Biochemist: The target is a lipoprotein from Betaproteobacteria, and the site pairs a greasy helical stretch with strands of mixed polarity. How does a nanobody cover the hydrocarbon while satisfying the polar groups beside it?

The target sequence is: MTGCASVEMIKASPEKISSINGKTLTTVNYEKPDFIASTPEKAMFGVLGVIAMVSAGNDLVKNNNIDDPAVMLTKELKNKLADRLKSKEIKEVINLSDDSTNEIKKTVEAGSLVFDVKTLGWTFNYFPTNWTHYRVIYSARARLLDPVDGKIIAQVPCTYVSDDEKTAASYDQLTANNASLLKEKLTAAAKACGTIFEQNIFAG

The starting nanobody is: EVQLQASGGGLVQAGGSLRLSCAASRSISDFFALGWYRQAPGKQRELVASIMWDGVTHYPDSVKGRFAISRDNAENTVYLQMNSLKPEDTAVYYCNTATWSGRQFWGQGTQVTVSS

Structure prediction before any mutation:
């Protein structure tokens, strides 16, 4: 998987977990990323067609009030993570503009651990063999980090693909009824990635 | 902030072949789409080849079967193999990319000249 292979898996060692027990846990979520509605007529313009795909995708997200799955992921995982880390307090930062250590440092108390979930990409795309039907593709990354020194304690990538050719929906089916089917598939992506993050943040 | 460096152009006889390269300053696995465009004097820039993040390729009829786009993620490089070149393929060739947010980056052009 070319897109997801760039995020290295790093699991928190038991020794590292022992050294950070009891710290405040701050969750971080980011501004909603652009959604790409990749259709064959726009894709035939190559790279230039991507602007139109983003415009169409952002209109779908806005007009149907579609939430970023990373927010659901944070909500599902934060208490479990705090319990494992023996954190006394959970704090929240939302709508951060980027994920650099410098931006995080500006908003998080010194000595706090950071758990963040970032949607790296969310899209639907047609099949090479069936241009009228679409799969939903979701990529995300979860991190546990110390913002003071910028060290990544854990980092877990996830990629989810909703369908194969037998189960895929048409564009009209995905976008009908306030995009209810698209929302359902994005919720399934969040649940699948939540399981992957929960299983892989800790080495033991 | 992404730099793209296209190379491999030159003068070639009709029927010949060239391979263009486009080196990126960061991982090409970060891009949603990669492509090559060309522009001949007095004409609009046109798509020559594109490859999507999932490997799907697109070509206009004018080059289909003669040109092939590929990528090497380890080398952060996109290629355009051009075979059976014709004088009408003479143009400046540009590589470009789009991110998952739709931002686009363009390389400097490389001249391809096909003599009759």

Structural biologist: All structures and binding effects here are computed predictions, not measurements. Numbering is sequential along each chain, without an antibody scheme.

Biochemist: The binder's Q104, in CDR3, hydrogen-bonds to the backbone of target V47 and lies against V47, L48 and I51. Would Q104H disrupt binding?

Structural biologist: Yes, predicted binding suffers. No reliable pose emerges, so the cause is unclear.

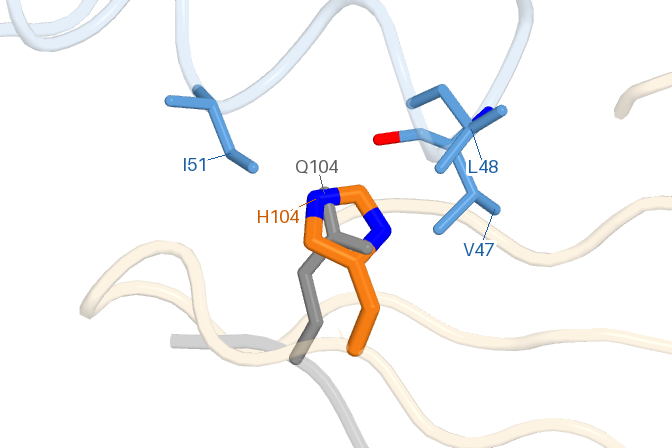
Q104H near target V47, L48 and I51, with the old side chain gray, the new one orange and target residues blue. Throughout, dashed lines are the polar contacts of just the one model drawn; the text counts only contacts that most of the models share.

Biochemist: Also in CDR3, W100 rests on target I36 and T123. Is W100M a gain-of-affinity swap?

Structural biologist: No, predicted affinity falls, and the binder's placement is uncertain. Perhaps flexible methionine cannot replace a broad, rigid ring against the strands.

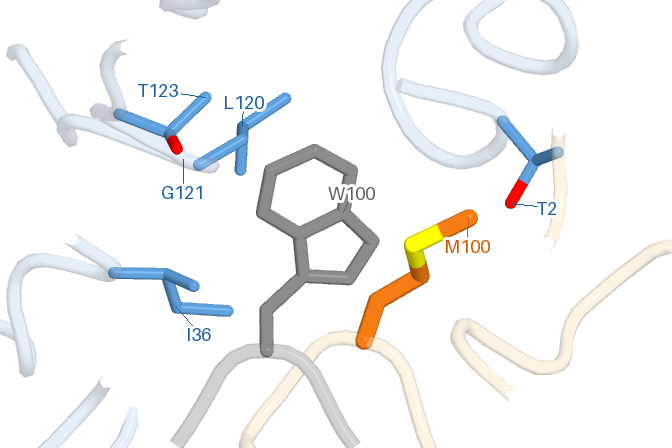
W100M near target I36, G121 and T123.

Biochemist: Back to Q104, on the target's helix. Does Q104R improve binding?

Structural biologist: No, it is predicted to be worse, again without a trustworthy pose. A long, charged side chain may suit those greasy neighbors poorly.

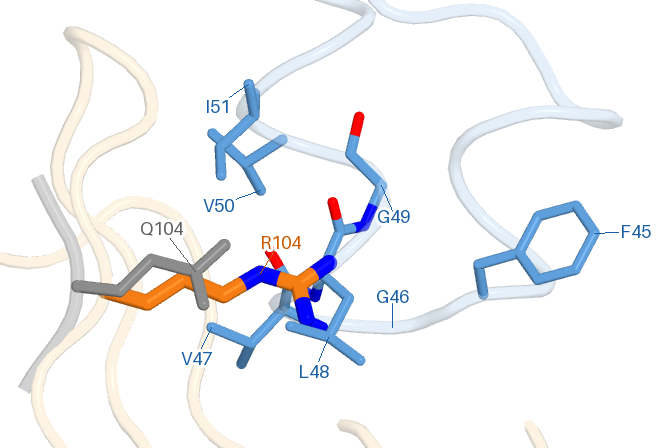
Q104R laid onto the earlier design's pose, near target V47, L48 and I51.

Biochemist: In CDR1, F32 touches target I36, V50 and M53. How does F32L fare?

Structural biologist: It fares worse in the prediction and has no dependable pose. Leucine may be too small to bridge strand and helix. We still have the starting design.

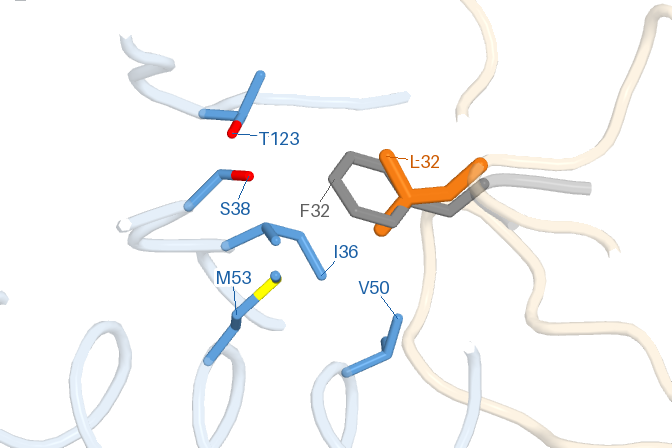
F32L near target I36, V50 and M53.

Biochemist: Nearby, the binder's L34 only grazes target V47. After L34M, does it attach better?

Structural biologist: Yes, it is predicted to attach far better, and this becomes the best design so far. The contacts don't explain it: methionine also just grazes V47, and binder H58 loses its hydrogen bond to target Y126. The swap might act through packing inside the nanobody.

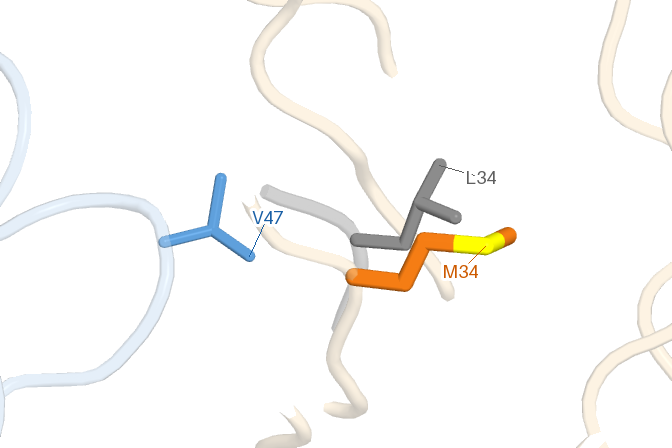
L34M near target V47.

Biochemist: With M34 in place, Q104 still bonds to target V47 and touches I51. Would Q104P disrupt binding?

Structural biologist: No, predicted binding looks undisturbed, though we keep glutamine. Proline retains only I51, and binder A33 and S50 lose their helix contacts, while H58 regains its bond to target Y126. Apparently the hydrogen bond from 104 is dispensable here.

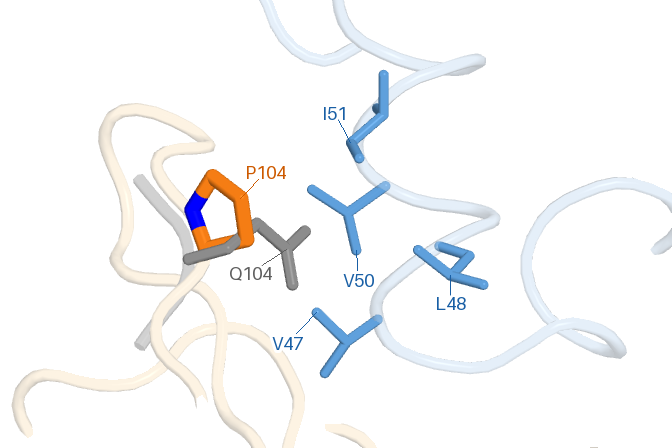
Q104P near target V47, L48 and I51.

Biochemist: A33, in CDR1, sits against target V47. Does A33I raise affinity?

Structural biologist: Yes, predicted affinity improves, and we carry I33 forward. Isoleucine covers both G46 and V47 on the target, although binder S50 comes off G46 and Q104 off I51. Glycine has no side chain, so it probably leaves room that a larger hydrophobic group can fill.

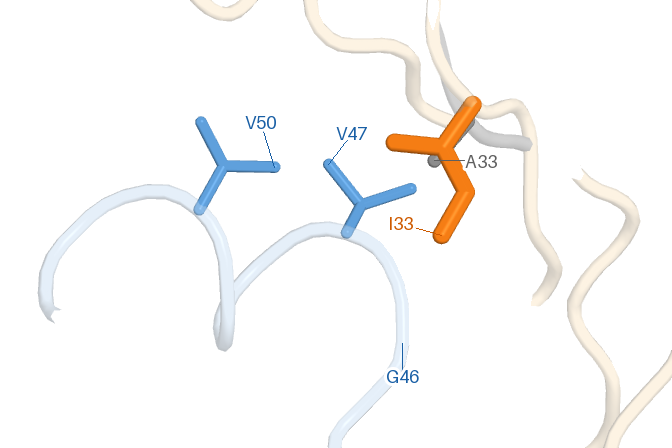
A33I near target G46, V47 and V50.

Biochemist: In CDR2, D54 touches target P128 and forms a salt bridge with R135. Does D54N improve binding?

Structural biologist: No, it makes predicted binding worse. Asparagine keeps P128 and bonds to the backbone of target Y126, but the salt bridge goes, as does binder W53's hydrogen bond to target N125. The two side chains are nearly the same shape, so charge is the likely difference.

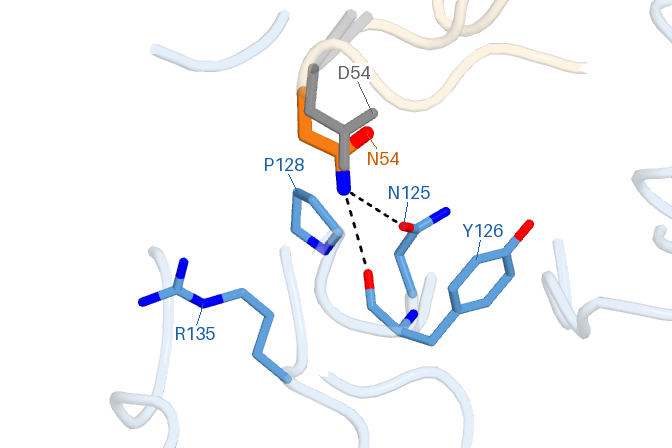
D54N near target Y126, P128 and R135.

Biochemist: The binder's W53 has that bond to target N125 and also leans on R135 and I137. How does W53F compare with the best design so far?

Structural biologist: It is predicted to fare worse. Phenylalanine touches target T123 and I137 but lacks tryptophan's hydrogen-bonding NH. Binder D54 picks up a bond to N125, while F32, D54 and W100 each lose some packing. In this setting, the smaller ring may seat the loops less well.

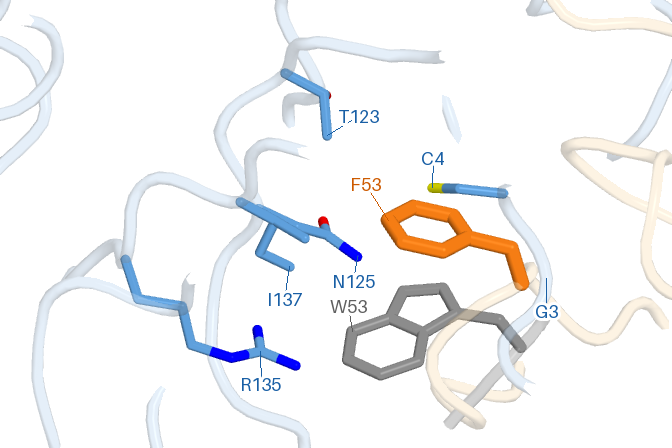
W53F near target T123, N125, R135 and I137.

Biochemist: S101, in CDR3, hardly reaches target D34, I36 and L120. Is attachment better after S101R?

Structural biologist: No, it is modelled about as before, so serine stays. Arginine lies on target L120 and bonds to the T119 backbone, but also approaches the positive K118. Repulsion may cancel the gains.

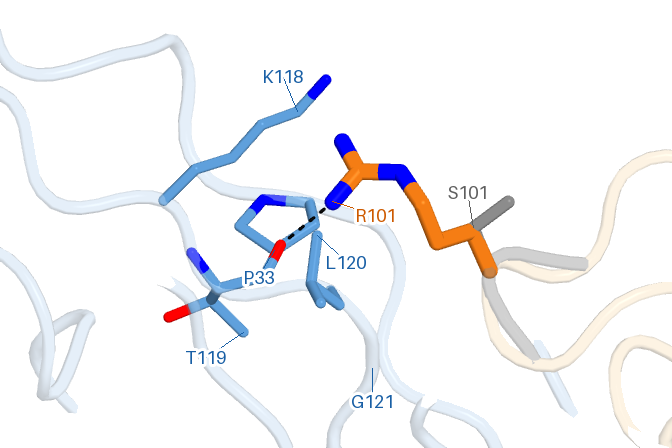
S101R near target K118, T119 and L120.

Biochemist: This trial combines W53F, S101R and Q104H. Beforehand, W53 engages target N125, R135 and I137, S101 skims the surface, and Q104 bonds to V47. Would the trio disrupt binding?

Structural biologist: No, it enhances predicted binding, and all three join the best design so far. F53 now touches target M1, N125 and I137, R101 repeats its contacts, and H104 lies against V47 and I51. Binder S50 also returns to target G46.

None of these swaps helps alone, though Q104H is tested singly only on the starting design. Their effects seem to depend on context, and none can take the credit.

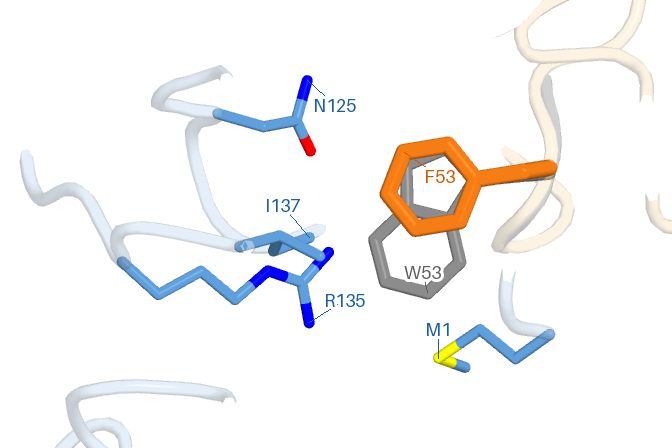
W53F near target M1, N125, R135 and I137.

Biochemist: The binder's F32 now contacts target I36, S38 and V50. Is F32W a gain in affinity?

Structural biologist: No, predicted affinity drops sharply. Tryptophan keeps those contacts and adds target M53, and new hydrogen bonds appear elsewhere, but binder S50, D54 and W100 each lose a contact. The bigger ring may shift the whole fit. With leucine also losing, phenylalanine looks best sized.

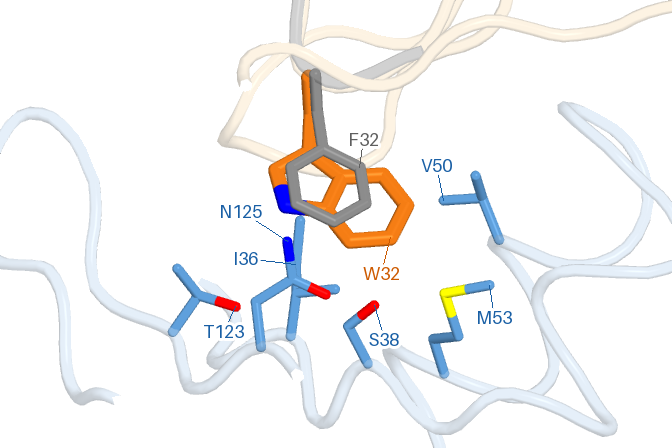
F32W near target I36, S38, V50 and M53.

Biochemist: F53 rests on target M1, N125 and I137, T99 brushes I36, and R101 engages T119 and L120. Do F53L, T99R and R101K together improve binding?

Structural biologist: No, predicted binding is far worse, with no credible pose. Losing the ring at 53 or adding bulk and charge at 99 could be responsible, but the three swaps cannot be separated.

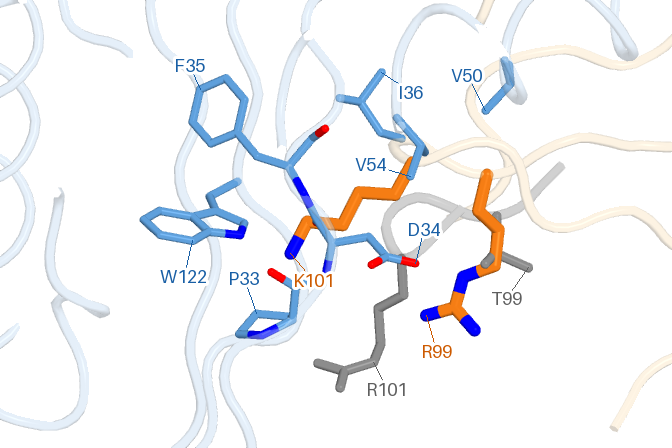
R101K and T99R laid onto the earlier design's pose, near target D34, I36 and V50.

Biochemist: The binder's I33 covers target G46 and V47. How does I33L fare?

Structural biologist: Worse, by the prediction. Leucine keeps G46 but trades V47 for V50, and the binder's framework Y37 loses its hydrogen bonds to the backbone of target V47 and L48. Moving the branch point probably changes how the helix sits, so hydrophobicity alone seems insufficient.

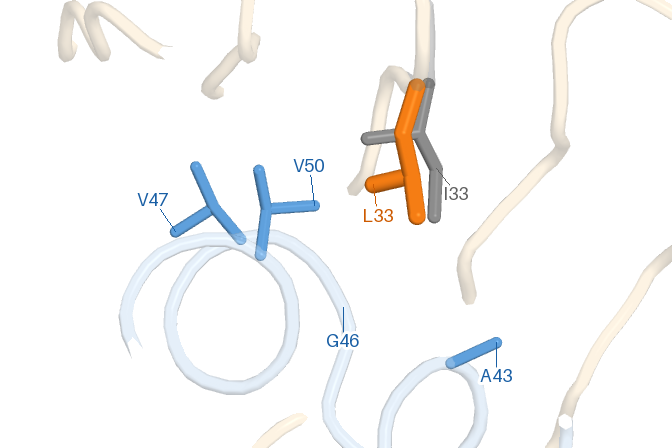
I33L near target G46, V47 and V50.

Biochemist: Binder V56 touches target P128, N96 touches V47, and A98 touches V50. Does it attach better with V56T, N96P and A98G?

Structural biologist: No, it is expected to attach far less well, and no convincing pose is found. Proline and glycine could reshape CDR3, and threonine makes a greasy contact more polar, but the blame cannot be assigned.

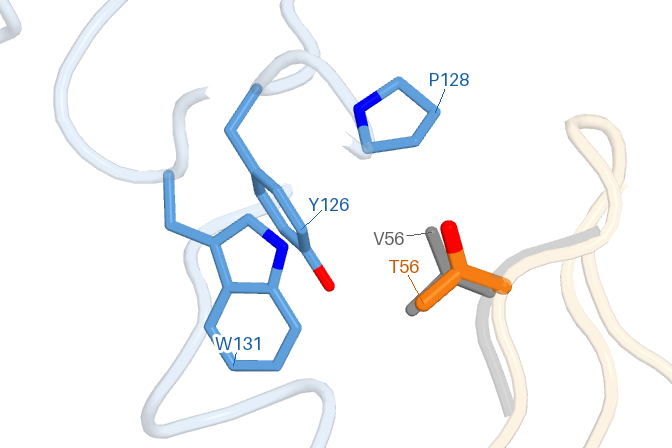
V56T laid onto the earlier design's pose, near target Y126, P128 and W131.

Biochemist: R101 still holds target T119 and L120, close to K118. Would R101G disrupt binding?

Structural biologist: No, predicted binding is about level, and arginine stays. Glycine only skims target D34 and L120, shedding both the hydrogen bond and the nearby like charge. As with serine versus arginine, the side chain here seems to contribute little overall.

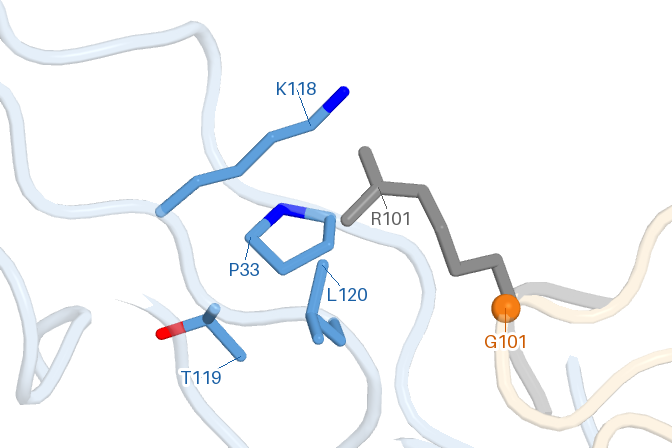
R101G near target K118, T119 and L120.

Biochemist: The binder's M34 makes only glancing contact with target V47. Does M34Y increase affinity?

Structural biologist: No, it greatly reduces predicted affinity. Tyrosine hardly touches V47 either, but contacts shift around it: binder F32 moves from target S38 to M53, and F53 from N125 to T123. A bulky ring may distort the nanobody's own packing, though direct contacts leave this unexplained.

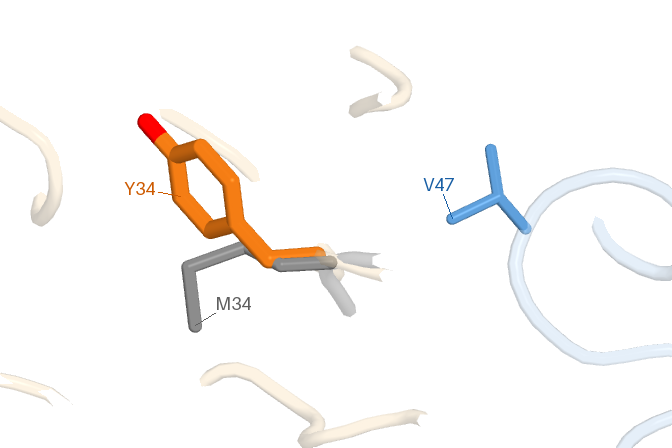
M34Y near target V47.

Biochemist: Which design is best overall?

Structural biologist: The one carrying A33I, L34M, W53F, S101R and Q104H. It is predicted to bind far better than the start, and its modelled interface is confident.

Its sequence is: EVQLQASGGGLVQAGGSLRLSCAASRSISDFFIMGWYRQAPGKQRELVASIMFDGVTHYPDSVKGRFAISRDNAENTVYLQMNSLKPEDTAVYYCNTATWRGRHFWGQGTQVTVSS

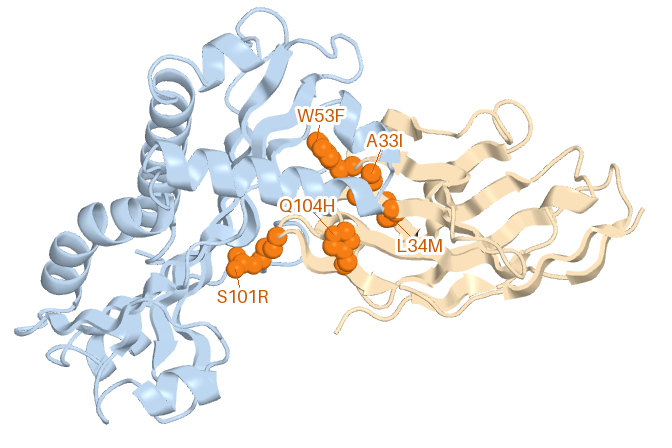
The final complex, with the target pale blue, the binder pale orange and side chains that differ from the start as orange spheres.

Biochemist: So what does this target want from a binder?

Structural biologist: The predictions favor close-fitting hydrophobic cover for the target's helix: phenylalanine at binder position 32 and isoleucine at 33, supported by methionine at 34. Framework Y37 bonds to the backbone of target F45, V47 and L48, with binder L47 and W106 packing alongside, though these positions are untested.

Against the strands, they favor tryptophan at binder position 100, a negative charge at 54 facing target R135, and an aromatic ring at 53. Phenylalanine there wins only in company with R101 and H104. Position 101 looks tolerant, while 104 depends on context.

They argue against resizing F32, leucine at 33, tyrosine at 34, methionine at 100, neutralizing D54 and, at least in the starting design, arginine at 104. Shape and charge matching appear to matter more than simply adding contacts.